User: The target is a HIT family protein from Agreia, possibly just one domain of it: MTTSEIGLYSDTRFPGRCIVTLRDHFDHLSDVPALELMTFMEEIQFSVDAIKNATTCSRVNVAILGNAESHVHAHLIPRFPEEESLPNKAPWEDPRPKKPLSQSDEDLLVEKIRAGLEPALTSSQVRTTRLIGRRKPHLPKPLNTDMPLFGLLSDSEILS

The starting binder is a nanobody: QVQLQESGGGLVQAGGSLRLSCAASGSISNIRAEDWDRQAPGKQRELVATILKDGRPLYADSVKGRFTISRDNAKNTVYLQMNSLKPEDTAVYYCNALLFKGSRRGTTYWGQGTQVTVSS

Computed backbone of the complex, before any changes:
């Protein structure tokens, strides 16, 4: 994926939950140049398909927020209505305790999601993009500062 | 298209072993990954084990060390060797395959399932 990175967000409530993060820094979605925005949305679409193929979720919720972290990123949250307490509510209303997946369960999901993204990587003309599972995303250099843009996108810093 | 047929399920005592088979036929050259899922009564289907195109196996934590996934490319068959079976392993086991047939979007094909019952 050329304009974004994807990472698994470890959450036993929604196994396969991911964050797709734009590489270039913008504070708002409306600031993203049109061609880059189109590519970002295409990469979200491929990521949704990969999550659907890696899990038996009924739907993937996609949310672009930015209140806690302004850097443009999308939450991709697979939904499992038969196991959820509030299947018709937003995922942040789920009352279940947030617990990390085991290492084995994380590795299984990361590699299955990666397999589902491989044609998007190979069919994107000689580009090679490594899926960033549990690792922090690469941070672009800000225009006039050295502040880390993605330091807040760790597994403990995502909405929930 | 791809057709998947599971076999090898049955009734076994706790601590016992079973070997499931998943034979693939049809347009199999585009398969990128194959896995075993299971569904216990009243539960969502869960991913149990996967074997990647390069042959690397991965396992859910609940079965790691007890189950082994393998592939025989000459027979186009994926196996799940299940050892040290527990009553909580009781489920319908499904194989599936992920394909990219001329598309950047993957399609998953499923077998019909085979019942595994582990008695206490």
């Amino acid at each position: 994926m050329t304009t974004s990175e994807i990472g698994l967000y470890s959450d036993t409530r929604f196994p396969g939950r991911c964050i797709v993060t734009l590489r270039d820094h913008f504070d708002h979605l409306s600031d993203v140049p049109a061609l880059e925005l189109m590519t970002f949305m295409e990469e979200i679409q491929f990521s949704v398909d990969a999550i659907k193929n890696a899990t038996t979720c009924s739907r993937v919720n996609v949310a672009i927020l930015g209140n806690a972290e302004s850097h443009v990123h999308a939450h991709l949250i697979p939904r499992f209505p038969e196991e959820e307490s509030l299947p018709n509510k937003a995922p942040w209303e789920d009352p279940r305790p947030k617990k990390p997946l085991s290492q084995s369960d994380e590795d299984l999901l990361v590699e299955k999601i990666r397999a589902g993204l491989e044609p998007a990587l190979t069919s994107s003309q000689v580009r090679t993009t490594r899926l960033i599972g549990r690792r922090k995303p690469h941070l672009p250099k800000p225009l006039n500062t050295d502040m880390p843009l993605f330091g807040l996108l760790s597994d403990s810093e995502i909405l929930s | 298209q791809v057709q998947l047929q599971e076999s090898g399920g049955g009734l076994v005592q706790a601590g016992g072993s079973l070997r499931l088979s998943c034979a693939a036929s049809g347009s199999i050259s585009n398969i990128r990954a194959e896995d075993w899922d299971r569904q216990a009564p009243g539960k969502q289907r869960e991913l149990v084990a996967t074997i990647l195109k390069d042959g690397r196996p991965l396992y859910a934590d609940s079965v790691k060390g007890r189950f082994t996934i393998s592939r025989d490319n000459a027979k186009n068959t994926v196996y799940l060797q299940m050892n040290s079976l527990k009553p909580e392993d009781t489920a319908v086991y499904y194989c599936n395959a992920l394909l990219f047939k001329g598309s950047r979007r993957g399609t998953t094909y499923w077998g019909q399932g085979t019942q595994v019952t582990v008695s206490s």

Where do they meet?

Reply: The site is mostly helical. One part includes the target's E42, F46, D49 and N53, another runs from S104 to P119, and F80, E82 and E83 lie by the nanobody's framework. Much of it is acidic, but it also offers the nonpolar L108 and A115 and the basic K112. Numbering is sequential along each chain, not by an antibody scheme.

All structures and changes in binding here come from computation, and no measurement confirms them. Each round compares a mutation with the incumbent, the best design so far.

User: What does R to K at position 56, in CDR2, do?

Reply: It ranks about level with the starting design, which stays the incumbent. The binder's R56 forms a salt bridge with the target's E111, while lysine finds no steady partner. Losing the bridge at no apparent cost suggests that it contributes little.

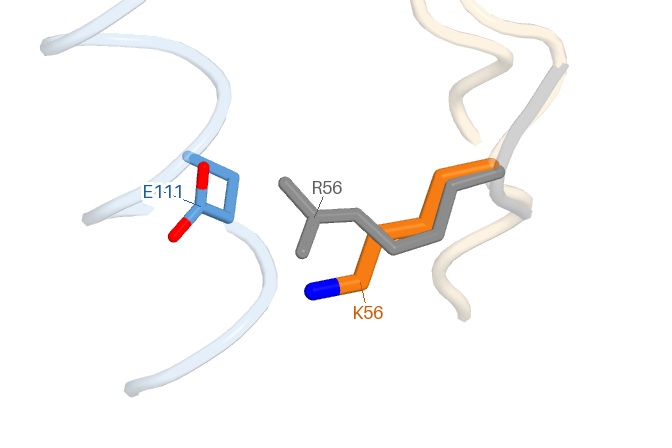
R to K at position 56 beside the target's E111, with the old side chain gray, the new one orange and target residues blue. These views use one predicted model apiece and draw its polar contacts as dashes; the text follows the consensus of the predictions, so the two can differ.

User: And G to A at position 106, in CDR3?

Reply: This is predicted to bind better and becomes the incumbent. The backbone hydrogen bond to the target's N53 survives, and the added methyl group rests against its G116. A helical glycine leaves room for a small neighbor, so alanine probably fills a gap, and it may also steady the loop.

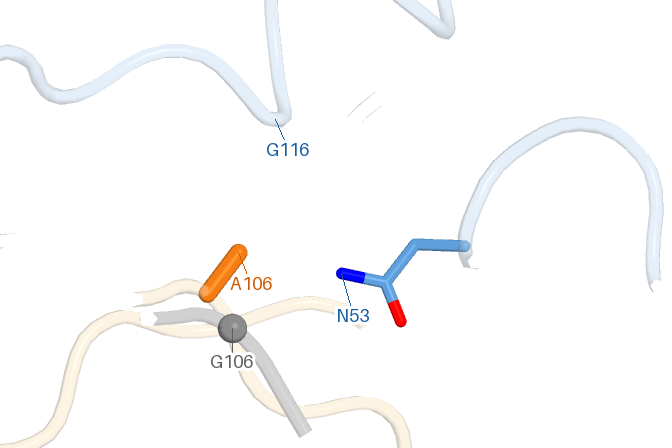
G to A at position 106, with the target's N53 and G116.

User: Next is K to A at position 101, also in CDR3.

Reply: The mutation is computed to be favorable and is carried forward along with A106. Neither lysine nor alanine has a steady contact with the target here, although the binder's R32 gains a hydrogen bond to the backbone of the target's A115. The benefit may be indirect, perhaps through the shape of the loop.

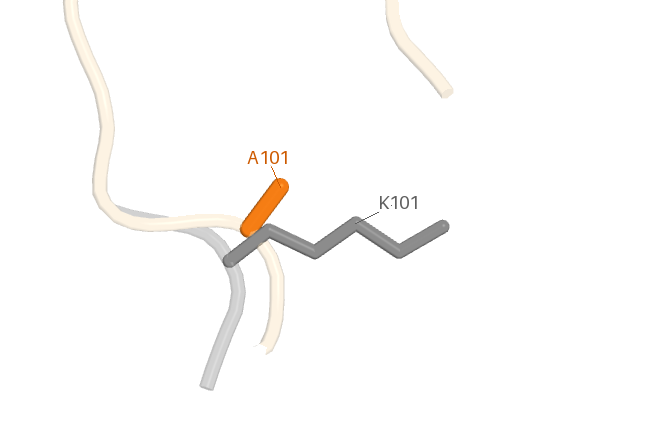
K to A at position 101, with no target residue close enough to be drawn.

User: How does its neighbor respond to F to D at position 100?

Reply: The design ranks lower, so phenylalanine stays. Its ring lies along the target's G116, L117 and E118, whereas aspartate only grazes P119. The binder's R104 also loses its salt bridge to E118, while R32 gains one. Giving up a broad nonpolar surface for a negative charge near a glutamate is a plausible cause.

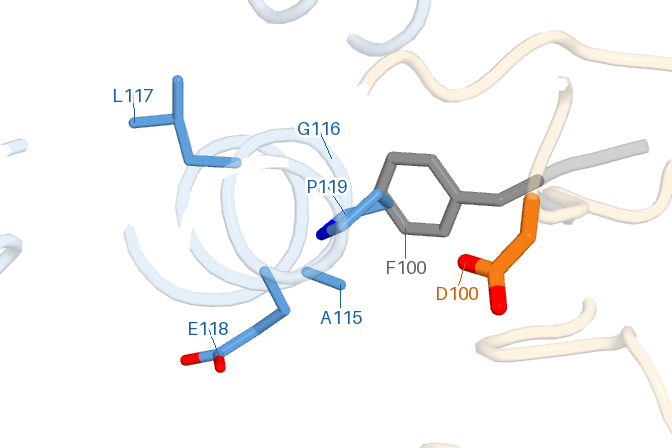
F to D at position 100, with the target's A115 through P119.

User: What about R to L at position 32, in CDR1?

Reply: Predicted binding is essentially unchanged, and the incumbent stands. Leucine keeps arginine's contact with the target's P119 but cannot donate the hydrogen bond to the A115 backbone. The binder's L98 and F100 also lose some packing nearby. Neither the charge nor that hydrogen bond appears essential.

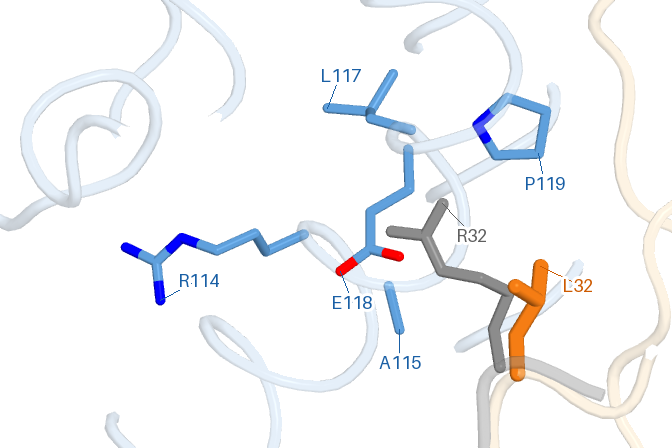
R to L at position 32, with the target's R114, A115, E118 and P119.

User: Suppose CDR2 gets L to Y at position 58.

Reply: That is computed to be strongly unfavorable and is dropped. Tyrosine meets the same target residues as leucine: D107, L108 and E111. Elsewhere, the binder's R56 loses its bridge to E111, and R32 its hydrogen bond to A115. Those losses were tolerated earlier, so the bulky ring may simply fit this spot poorly and shift the binder.

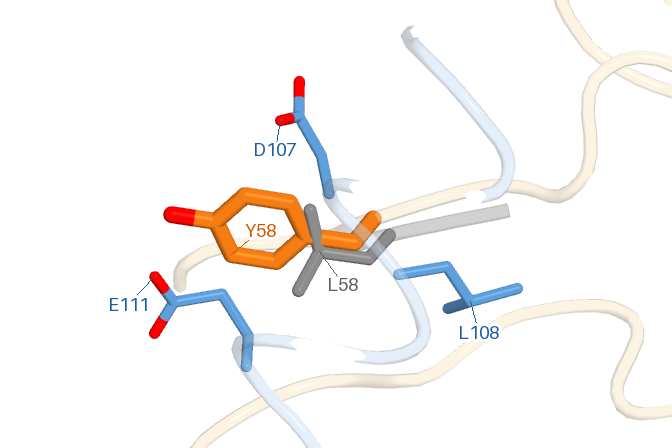
L to Y at position 58, with the target's D107, L108 and E111.

User: What happens with R to I at position 32?

Reply: It ranks far lower, and arginine is retained. Isoleucine touches the target's A115, but the hydrogen bond there and the contact with P119 are gone, and the binder's L98, F100 and R104 each lose some packing. Since leucine is tolerated, shape is the likelier problem: isoleucine branches right next to the backbone and may be unable to reach P119.

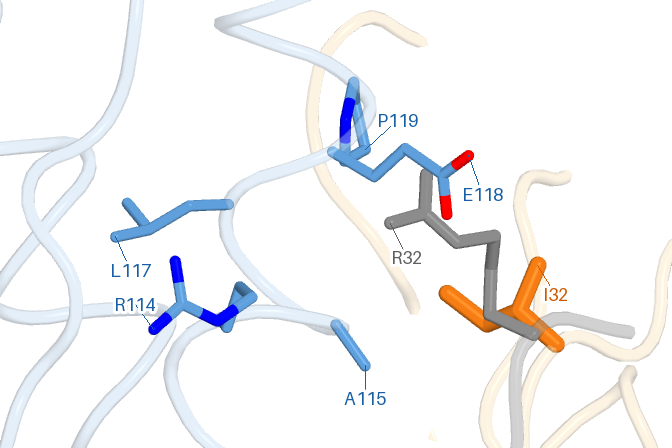
R to I at position 32, with the target's R114, A115, E118 and P119.

User: And L to S at position 98, in CDR3?

Reply: This variant is predicted to bind much worse and is set aside. In the incumbent, leucine nestles among the target's N53, A115 and G116. With serine, the prediction does not settle on a reliable complex, so its contacts are unknown. A small polar side chain presumably leaves uncovered a patch that needs nonpolar bulk.

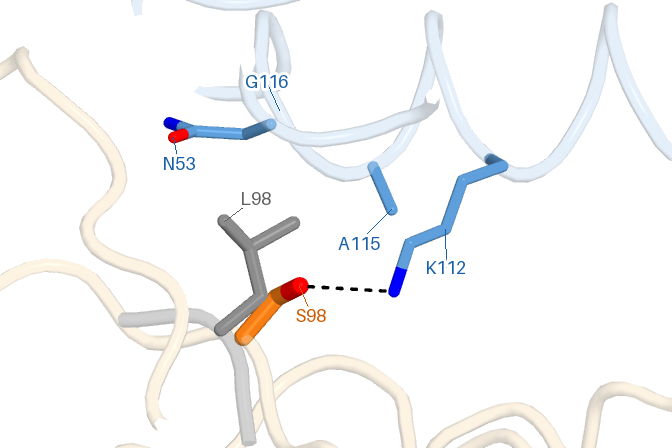
L to S at position 98, with the target's N53, K112, A115 and G116.

User: Farther along CDR3, how does R to H at position 104 fare?

Reply: It is computed to be unfavorable, so R104 remains. Arginine forms salt bridges with the target's E42 and E118 and lies against F46. Histidine still touches F46 and E118 but makes neither bridge. Being shorter and mostly uncharged at neutral pH, it is probably a poor match for these glutamates.

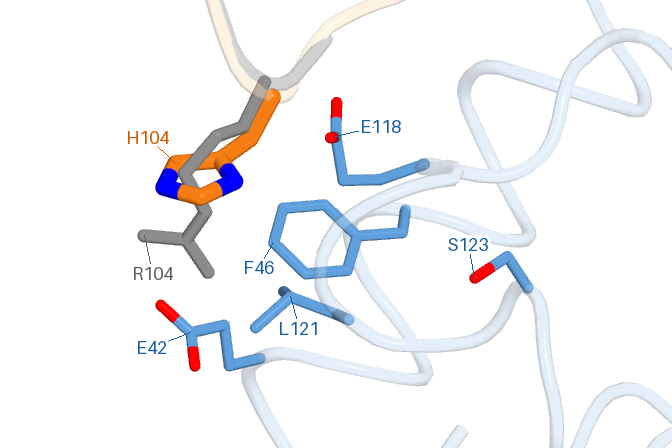
R to H at position 104, with the target's E42, F46, E118, L121 and S123.

User: Does R to K at position 56 behave differently now that A101 and A106 are present?

Reply: No, it again ranks about the same, and the incumbent is kept. Arginine's salt bridge with the target's E111 gives way to a faint contact from lysine. The agreement across both backgrounds supports the idea that this bridge is dispensable.

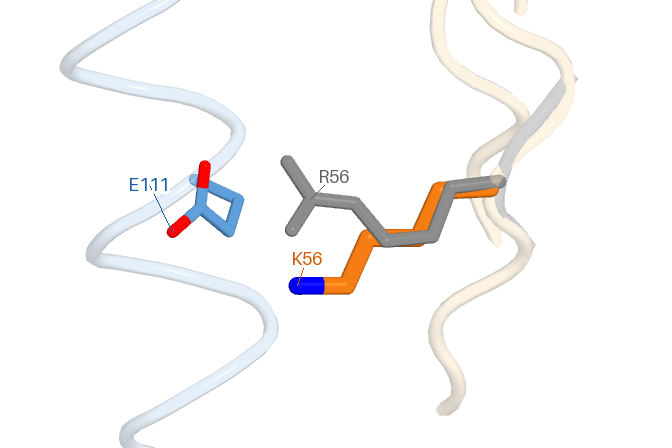
R to K at position 56, with the target's E111.

User: What comes of N to Y at position 96, in CDR3?

Reply: The design is predicted to bind worse and is not adopted. Asparagine hydrogen-bonds to the target's K112. Tyrosine instead leans on K112 and bonds to the backbone of N53, and the binder's D37 gains a salt bridge with K112. However, the binder's L98 comes away from N53 and A115. The ring may be displacing that leucine, at a cost the new contacts do not repay.

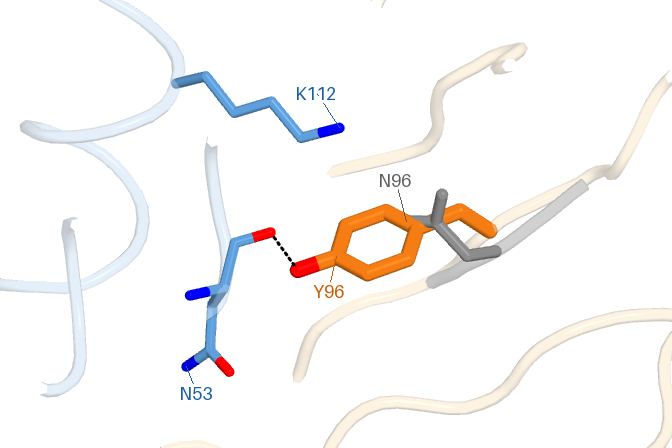
N to Y at position 96, with the target's N53 and K112.

User: How about R to Y at position 32?

Reply: The ranking hardly moves, so arginine stays. Tyrosine gives up the hydrogen bond and spreads across the target's A115, E118 and P119. The binder's R104 and A106 gain contacts while L98 and F100 lose some, which may amount to an even trade. Like leucine, and unlike isoleucine, it preserves the contact with P119.

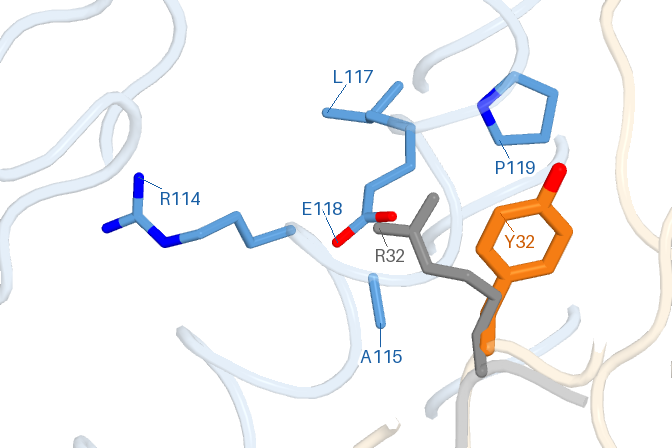
R to Y at position 32, with the target's R114, A115, E118 and P119.

User: And F to K at position 100?

Reply: Lysine ranks far below the incumbent and is discarded. It contacts the target's P119 instead of the stretch from G116 to E118, and the binder's L98 and R104 lose packing as well. With either charge unfavorable here, the common cause is probably the loss of phenylalanine's flat, nonpolar ring.

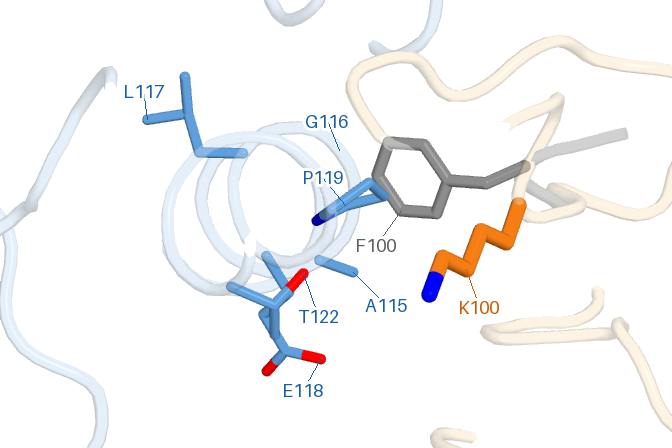
F to K at position 100, with the target's A115 through P119 and T122.

User: What does D to Y at position 35, in CDR1, do?

Reply: It ranks higher and becomes the new incumbent. Aspartate both touches the target's K112 and forms a salt bridge with it. Tyrosine keeps the packing, while the binder's D37 takes over the bridge and its L47 reaches the target's L109. The binder's R32 and R45 lose hydrogen bonds, and Q44 leaves the target's E82. The likely gain is a ring covering the nonpolar stem of K112 while its charged tip still has a partner.

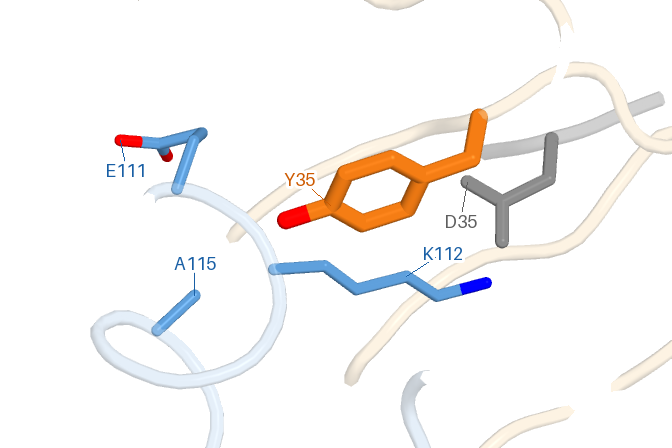
D to Y at position 35, with the target's E111, K112 and A115.

User: On that background, what about L to I at position 98?

Reply: The mutation is computed to be roughly neutral, and leucine is kept. Isoleucine maintains the contact with the target's A115 and adds K112, while the binder's T108 gains a hydrogen bond to the target's N53. Set beside serine, this suggests that nonpolar bulk matters more here than exact branching.

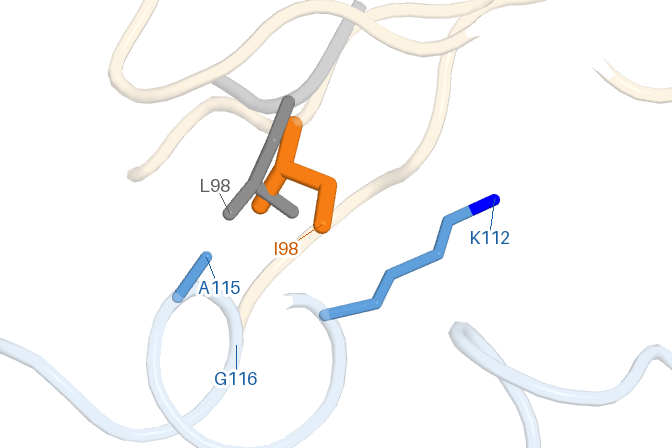
L to I at position 98, with the target's K112, A115 and G116.

User: And L to V at position 58?

Reply: Valine is predicted to bind far worse and is not carried forward. It still meets the target's D107 and L108 but falls short of E111. The binder's Q44 loses its hold on the target's E83, although R45 and T108 gain contacts. With both a larger and a smaller residue strongly unfavorable, this spot seems closely matched to leucine.

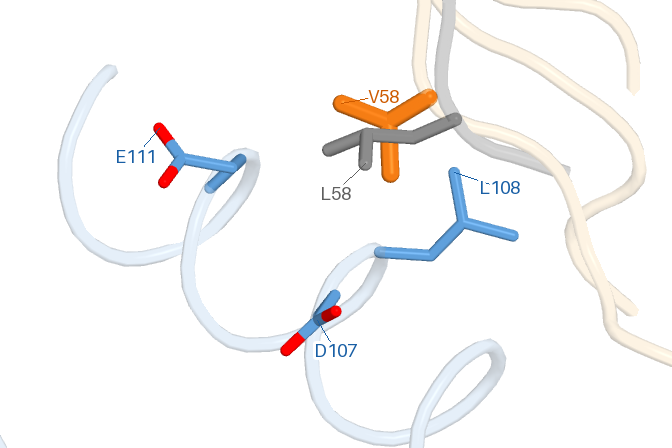
L to V at position 58, with the target's D107, L108 and E111.

User: Also in CDR2, how does L to Y at position 52 turn out?

Reply: It ranks much lower, leaving the incumbent in place. Both side chains lie against the target's E111, and the binder's Q44 shifts from the target's E83 to E82, losing a backbone hydrogen bond. The larger ring might tilt the nanobody, but the contacts do not clearly explain so large a drop.

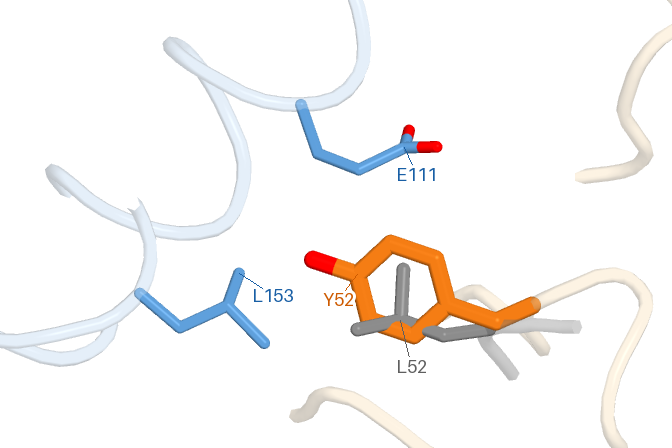
L to Y at position 52, with the target's E111 and L153.

User: What about Y to R at position 59, in the same loop?

Reply: There is no clear change in predicted binding, so tyrosine stays. It only brushes the target's S104, D105 and L108, and arginine is similarly marginal at S104 and L108. No salt bridge forms with the nearby aspartate, which suggests a position on the fringe of the interface.

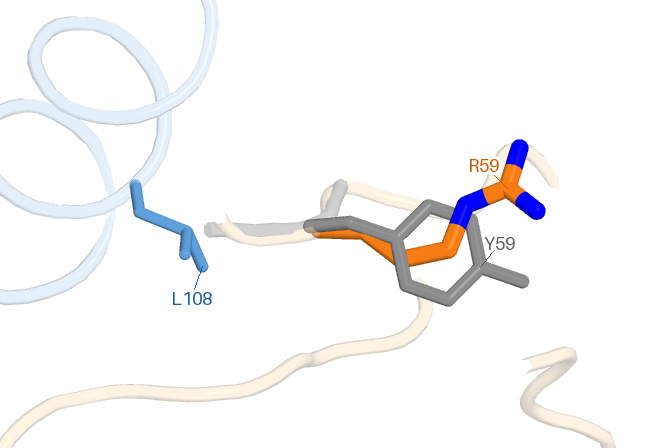
Y to R at position 59, with the target's L108.

User: Which design is best overall?

Reply: The one combining D to Y at position 35, K to A at position 101 and G to A at position 106. It ranks far higher than the start, and its interface is predicted with confidence.

Its sequence is: QVQLQESGGGLVQAGGSLRLSCAASGSISNIRAEYWDRQAPGKQRELVATILKDGRPLYADSVKGRFTISRDNAKNTVYLQMNSLKPEDTAVYYCNALLFAGSRRATTYWGQGTQVTVSS

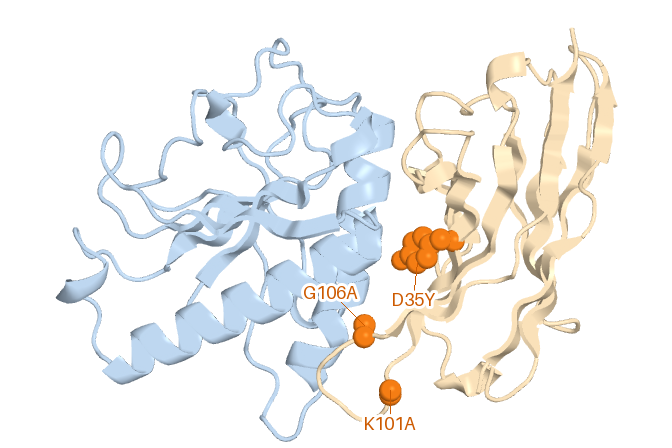
The whole final complex, with the target pale blue, the binder pale orange and the side chains that differ from the start as orange spheres.

User: So what does this target want from a binder?

Reply: The predictions favor well-fitted nonpolar side chains along the target's helix from D107 to P119. On the binder, that means leucine at 52 and 58, leucine or isoleucine at 98, and phenylalanine at 100. Alanine is favored at 106, where the backbone bonds to the target's N53, and at 101, apparently for indirect reasons.

Around the target's K112, they favor the binder's Y35 for packing, with D37 and N96 as polar partners. Arginine at 104 suits the target's E42 and F46. The binder's R105 pairs with the target's D49, and framework residues Q44, L47 and D61 also make contacts, though no round tests them. Binder positions 56 and 59 tolerate the substitutions tried, and 32 accepts arginine, leucine or tyrosine.

The predictions argue against either charge at 100, serine at 98, histidine at 104, isoleucine at 32, valine at 58, and tyrosine at 52, 58 or 96. Added bulk appears to help only where the surface has room for it.